Substitutions in an antibody against a cyanobacterial DUF6841 protein

The target is a DUF6841 domain-containing protein from Cyanophyceae.

Target sequence, possibly a single domain: MCNEIKEILNTFGAYIQAFNSLEPTKVLPFFHLPSMLITSTEVAVMEKPIEVLGVFAILMDDLKNKNFKESQIVGSLEVQQLSDNQGQVVGVAKRFDRSDAEIEHFGFTYTLRKVEDKWKIISGVLYESETLSNSKSLV

Starting antibody Fv, numbered sequentially along each chain: VH: EVQLQQSGTVLARPGASVKMSCEASGYIYTDLRIHWVKQRPGQGLEWIGAIRTKDGSASYIQKFKGKAKLTAVTSTTSVYMELSSLTNEDSAVYYCTLIRPFSGMQYWGQGTLVTVSA VL: EIVLTQSPVTLSVTPGDSVSLSCRASRDIDVLVHWFQQTSHESPRLLIKYASSLVSGIPSRFSGSGSGTDFTLSINSVETEDFGMYFCQQLRYRSATFGGGTKLEIK

All structures and changes in binding described here are computational predictions, and none has been checked by experiment.

1. Heavy-chain F102Y, in CDR-H3, outperforms the starting design in silico. Phe102 lies against the target's loop residues Thr39 and Glu42 and helix residues Val55 and Leu59, and its backbone hydrogen-bonds to Glu42. Tyrosine keeps all of this and also reaches target Ile58. Its hydroxyl forms no evident hydrogen bond with the target, so the gain may come from a snugger fit of the ring. This variant becomes the best design so far.

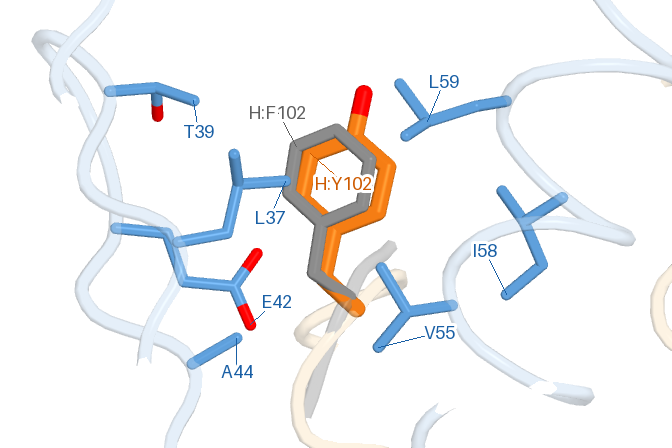
Heavy-chain F102Y near target Thr39, Glu42, Val55, Ile58 and Leu59, with the old side chain gray, the new one orange and target residues blue. Throughout, dashed lines are the polar contacts of just the one model drawn; only those that persist from model to model count as bonds in the text.

2. Heavy-chain Y102F + light-chain D30S underperforms the best design so far by a wide margin in silico. The restored phenylalanine touches target Leu37 but loses Ile58. In CDR-L1, Asp30 rests against target Ala57, which the shorter serine only grazes. Both substitutions loosen contact with the same helix, though serine's share of the loss cannot be separated out. Neither is kept.

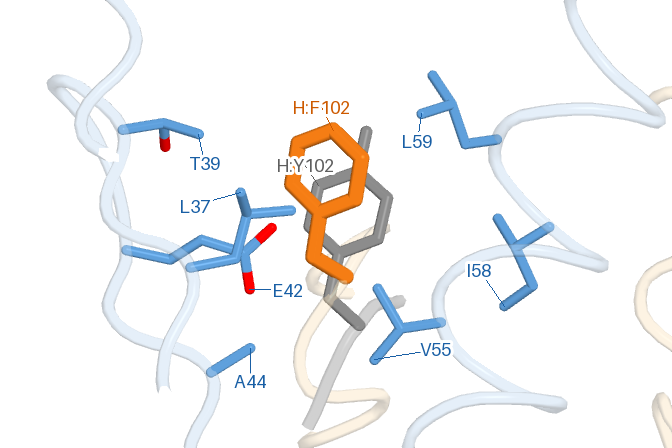
Heavy-chain Y102F among target Leu37, Thr39, Glu42, Val55, Ile58 and Leu59.

3. With heavy-chain D31S, in CDR-H1, the design underperforms in silico. Asp31 leans on Thr41 in the target's loop, whereas serine hardly reaches it, and heavy-chain Tyr102 also loses touch with target Ile58. Aspartate has no salt bridge here, so its value may lie in its length or in steadying the neighboring loops. Asp31 stays.

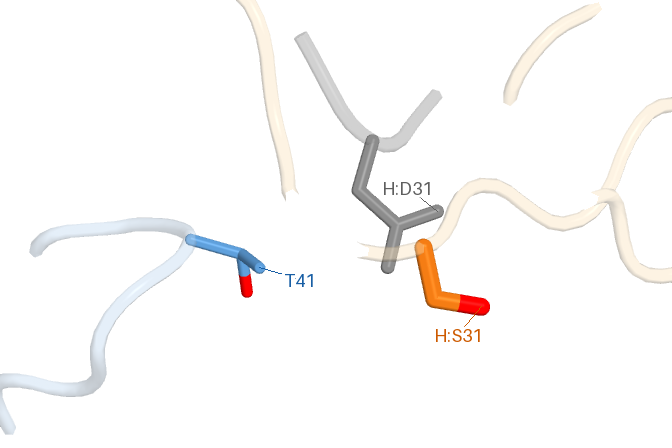
Heavy-chain D31S beside target Thr41.

4. Light-chain I29V + Y50W outperforms the best design so far in silico. Position 29, in CDR-L1, has no lasting target contact as either isoleucine or valine. In CDR-L2, Tyr50 covers target Gly54, and tryptophan extends that coverage to Glu51. Glycine leaves an open patch on a helix, which a broad, flat ring could suit, but an indirect contribution from valine cannot be excluded. Both substitutions are carried forward with heavy-chain Tyr102 as the new best design so far.

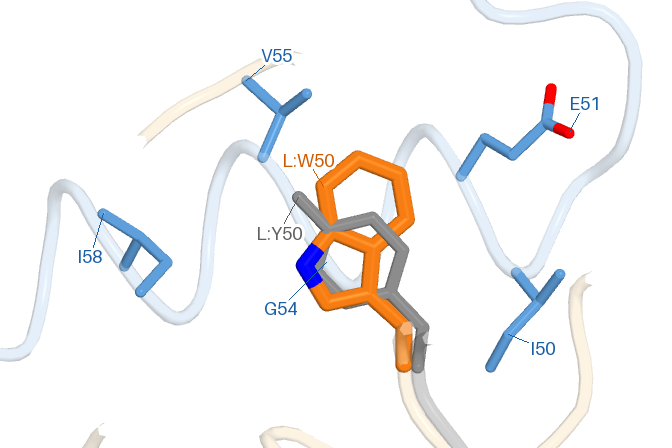
Light-chain Y50W against the target helix bearing Ile50, Glu51, Gly54, Val55 and Ile58.

5. Heavy-chain Y102F + G104P falls far behind in silico. In the best design so far, Tyr102 touches target Leu37, Thr39, Glu42, Val55, Ile58 and Leu59; phenylalanine here gives up Leu37 and Thr39 and picks up Ala44. Neither glycine nor proline at 104 has a steady target contact, yet heavy-chain Pro101 loses its contact with target Glu42, and heavy-chain Ser103 loses its side-chain hydrogen bond to it. Proline restricts the backbone and may distort CDR-H3, although its effect is not isolated. The pair is dropped.

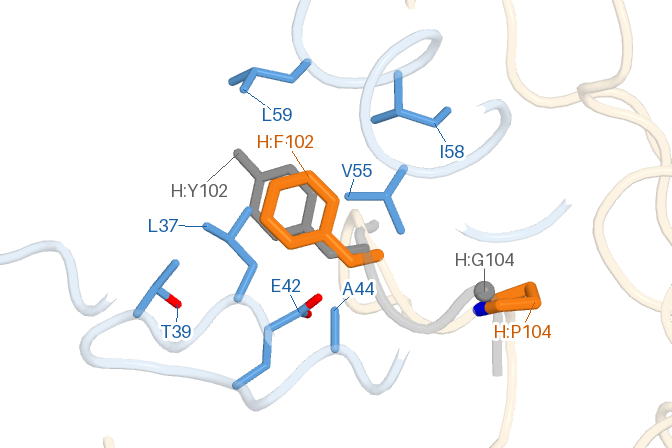
Heavy-chain Y102F + G104P, with target Leu37, Thr39, Glu42, Ala44, Val55, Ile58 and Leu59.

6. Heavy-chain L32A + Y102F performs about as well in silico as the best design so far. Position 32, in CDR-H1, makes no consistent target contact before or after. This time phenylalanine reproduces every contact of Tyr102, including Ile58 and the backbone hydrogen bond to Glu42. The hydroxyl therefore seems dispensable in some settings, and the seating of the ring may matter more. With no gain, Leu32 and Tyr102 remain.

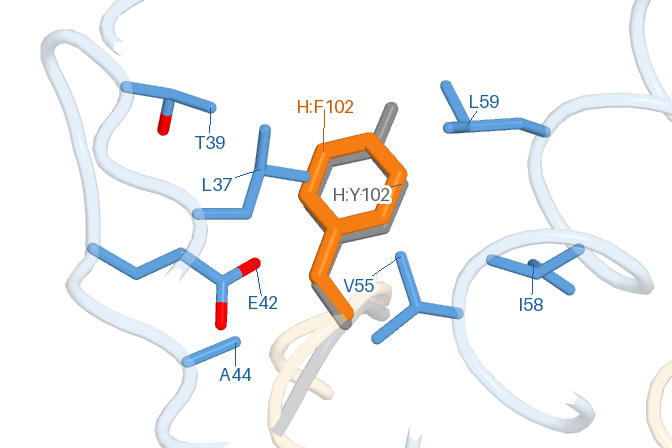
Heavy-chain Y102F surrounded by target Leu37, Thr39, Glu42, Val55, Ile58 and Leu59.

7. The variant carrying heavy-chain Y29Q + S103L underperforms in silico. Tyr29 in CDR-H1 spans target Ser40 and Thr41, while glutamine retains only Thr41. Ser103 in CDR-H3 hydrogen-bonds to target Glu42 through both backbone and side chain and touches Ala44; leucine does none of this and merely brushes Val43. Glu42 also loses its contact with heavy-chain Pro101 and its hydrogen bond to the Tyr102 backbone, and light-chain Ser53 no longer bonds to target Glu51.

A salt bridge from heavy-chain Arg100 to Glu42 and a contact between Pro101 and target Ile58 appear, but do not make up the difference. A bulky nonpolar residue probably fits poorly among these hydrogen bonds, though the lost Tyr29 ring may also count. Both substitutions are discarded.

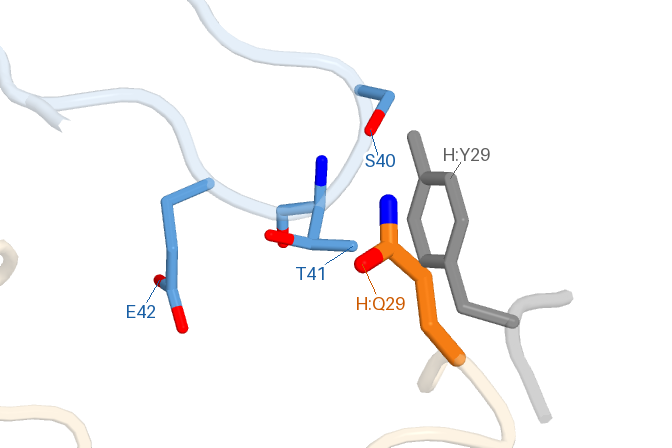
Heavy-chain Y29Q next to target Ser40, Thr41 and Glu42.

8. Light-chain W50Y + A96S also underperforms the best design so far in silico. Tyrosine here touches target Glu51 and Gly54 just as tryptophan does, and position 96 in CDR-L3 has no steady target contact as alanine or serine. The only loss is between heavy-chain Pro101 and target Glu42, so the contacts explain little. The result agrees with variant 4 in pointing toward the larger ring, but neither variant tests it alone. Trp50 and Ala96 are retained.

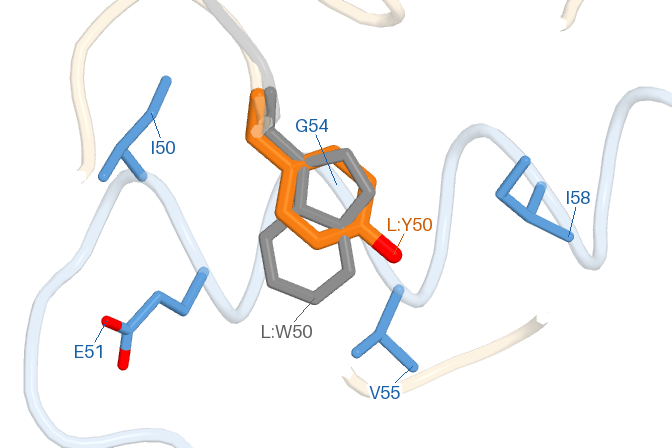
Light-chain W50Y over target Glu51 and Gly54, with Ile50, Val55 and Ile58 nearby.

9. On its own, heavy-chain R100D underperforms heavily in silico. Arg100 in CDR-H3 lies against target Glu42, and aspartate puts a negative charge beside that carboxylate. The antibody shifts on the target: heavy-chain Tyr29 leaves Thr41, Pro101 leaves Glu42, and the Tyr102 backbone loses its hydrogen bond to Glu42. In the new position, heavy-chain Asp31 and Arg52 meet target Lys66, and heavy-chain Lys54 hydrogen-bonds to the backbone of target Glu102. Repulsion plausibly drives the shift, together with the loss of arginine's long side chain. Arg100 is kept.

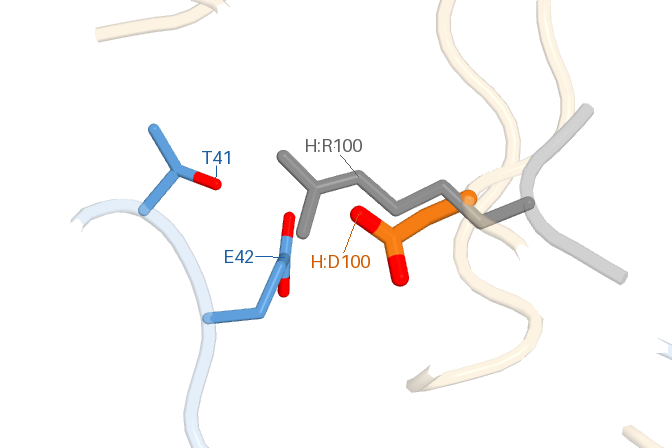
Heavy-chain R100D near target Thr41 and Glu42, with the previous antibody superimposed on the new pose.

10. Light-chain D30I leaves performance essentially unchanged in silico. Isoleucine rests against target Ala57 as aspartate does. This CDR-L1 position apparently needs no negative charge and gains nothing from a hydrophobic group. Set beside the serine of variant 2, it suggests that reaching Ala57 may matter more than polarity. Asp30 stays in place.

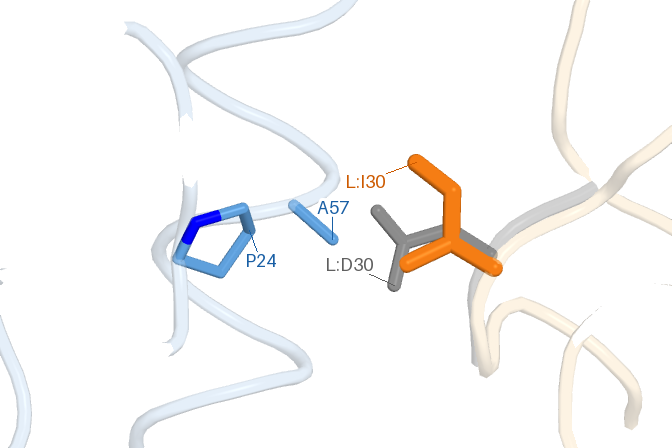
Heavy on neither side of the helix, light-chain D30I is shown with target Pro24 and Ala57.

11. Heavy-chain Y27F is level with the best design so far in silico. Neither ring at this CDR-H1 position touches the target consistently, so removing the hydroxyl costs no direct interaction. Heavy-chain Tyr29 gains a hydrogen bond to the backbone of target Ser40, while Pro101 loses contact with target Glu42. Losing that proline contact is evidently not enough to set a design back. The substitution is not adopted.

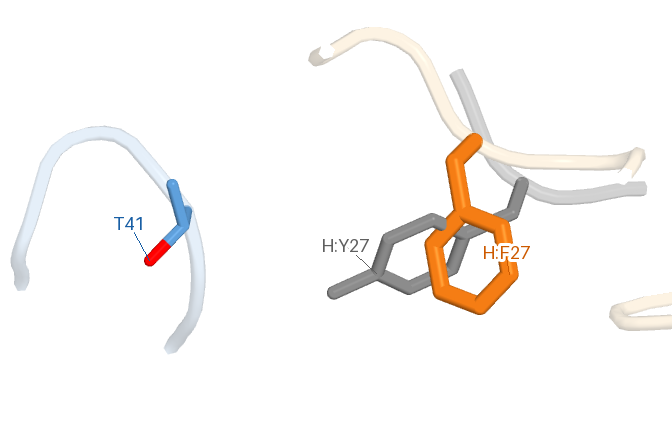
Heavy-chain Y27F, shown with target Thr41.

12. Heavy-chain Y27F + light-chain L91V neither outperforms nor underperforms in silico. Position 27 again has no steady contact with the target. In CDR-L3, Leu91 only skims target Ile58, and the smaller valine does the same, so there seems to be little packing to lose. The best design so far is unchanged.

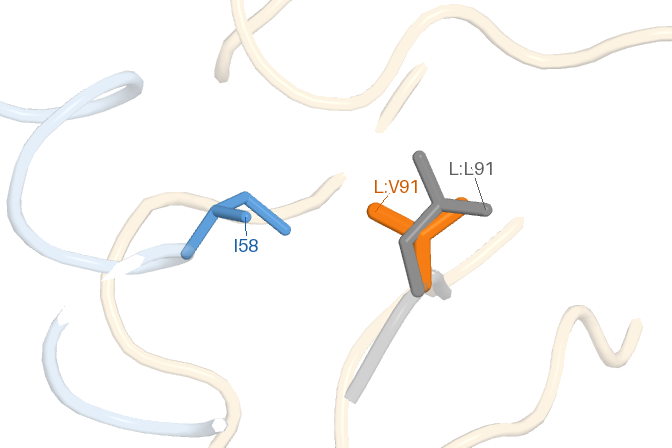
Light-chain L91V near target Ile58.

13. For heavy-chain Y27W + Y102D, the outcome is severe underperformance in silico. The complex cannot be modelled reliably, so the new contacts are unknown. Tyr27 has no steady target contact, whereas Tyr102 sits among target Leu37, Val55, Ile58 and Leu59, beside Glu42. Aspartate would remove the ring and bring a negative charge into largely nonpolar surroundings next to another acid. That is the likelier cause, though a bulky tryptophan could also disturb CDR-H1. Neither is carried forward.

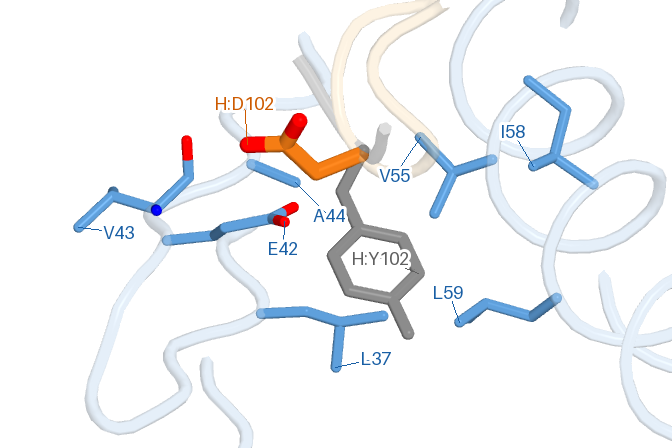
Heavy-chain Y102D in an uncertain model, with target Leu37, Glu42, Val55, Ile58 and Leu59.

14. Heavy-chain R100A + Y102F trails the best design so far by a large margin in silico. Alanine scarcely reaches target Glu42, which Arg100 lies against, and heavy-chain Pro101 loses it too. Phenylalanine keeps the backbone hydrogen bond but lets go of target Ile58 and Leu59. The two effects are entangled, but together with variant 9 this suggests that avoiding repulsion is not enough: arginine's length or positive charge may help seat CDR-H3. Arg100 and Tyr102 stay.

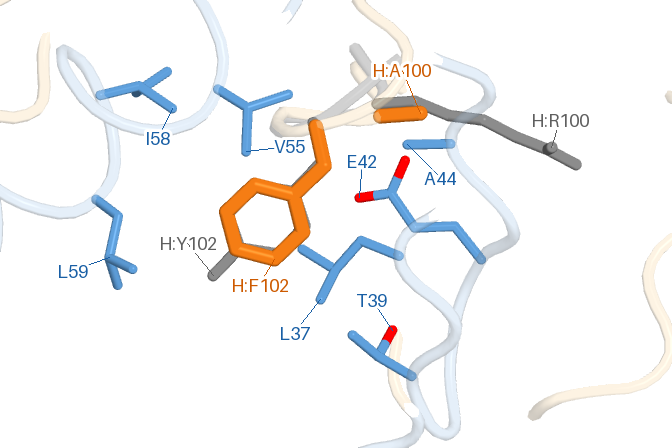
Heavy-chain R100A + Y102F, with target Leu37, Thr39, Glu42, Val55, Ile58 and Leu59.

15. Light-chain L91Y roughly matches the best design so far in silico. Tyrosine makes a fuller contact with target Ile58 than leucine does, heavy-chain Arg100 forms a salt bridge with target Glu42, and light-chain Tyr93 settles against target Asp61. Meanwhile, heavy-chain Pro101 loses target Glu42 and light-chain Asp30 loses target Ala57. The gains and losses may cancel, and with valine also tolerated, position 91 appears permissive. Leu91 is retained.

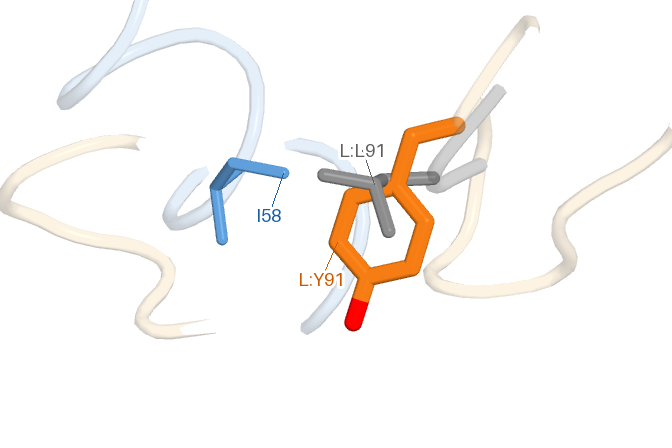
Light-chain L91Y beside target Ile58.

The best design overall is variant 4, which carries heavy-chain F102Y and light-chain I29V + Y50W. It far outperforms the starting design in silico, and its interface is predicted with confidence.

Final sequence: VH: EVQLQQSGTVLARPGASVKMSCEASGYIYTDLRIHWVKQRPGQGLEWIGAIRTKDGSASYIQKFKGKAKLTAVTSTTSVYMELSSLTNEDSAVYYCTLIRPYSGMQYWGQGTLVTVSA VL: EIVLTQSPVTLSVTPGDSVSLSCRASRDVDVLVHWFQQTSHESPRLLIKWASSLVSGIPSRFSGSGSGTDFTLSINSVETEDFGMYFCQQLRYRSATFGGGTKLEIK

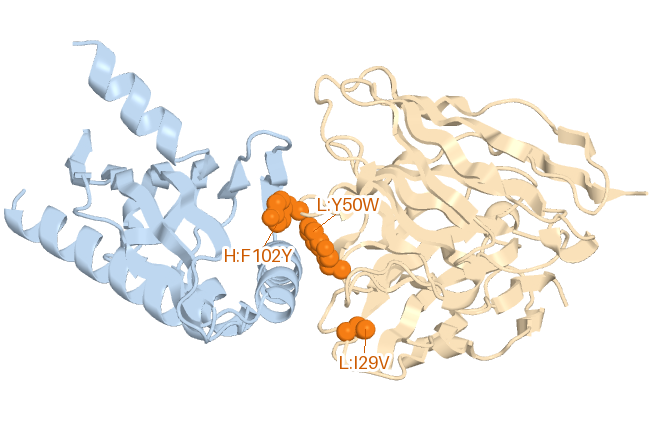
The final complex, with the target pale blue, the antibody pale orange and the side chains that differ from the start as orange spheres.

Against this target, the predictions favor a CDR-H3 that grips Glu42 while seating an aromatic ring among Leu37, Val55, Ile58 and Leu59. That means tyrosine at heavy-chain 102, where phenylalanine is less dependable, flanked by the long, positive Arg100, the small hydrogen-bonding Ser103 and the flexible Gly104. In CDR-H1, they favor keeping Tyr29 and Asp31 near the target's Ser40 and Thr41.

On the light chain, they favor a broad ring such as Trp50 over target Gly54, here paired with Val29, and a side chain at 30 long enough to reach Ala57. Light-chain Val31 and Leu32 add nonpolar contacts along the helix, Ser53 hydrogen-bonds to target Glu51, and Arg92 and the Tyr93 backbone engage target Asp61, although none of these was varied. Light-chain 91 tolerates several sizes with no predicted gain.

The predictions argue against an acidic residue near Glu42 at heavy-chain 100 or 102, and against shortening heavy-chain 31. On the weaker evidence of paired substitutions, they also disfavor alanine at heavy-chain 100, a bulky nonpolar residue at 103 and proline at 104.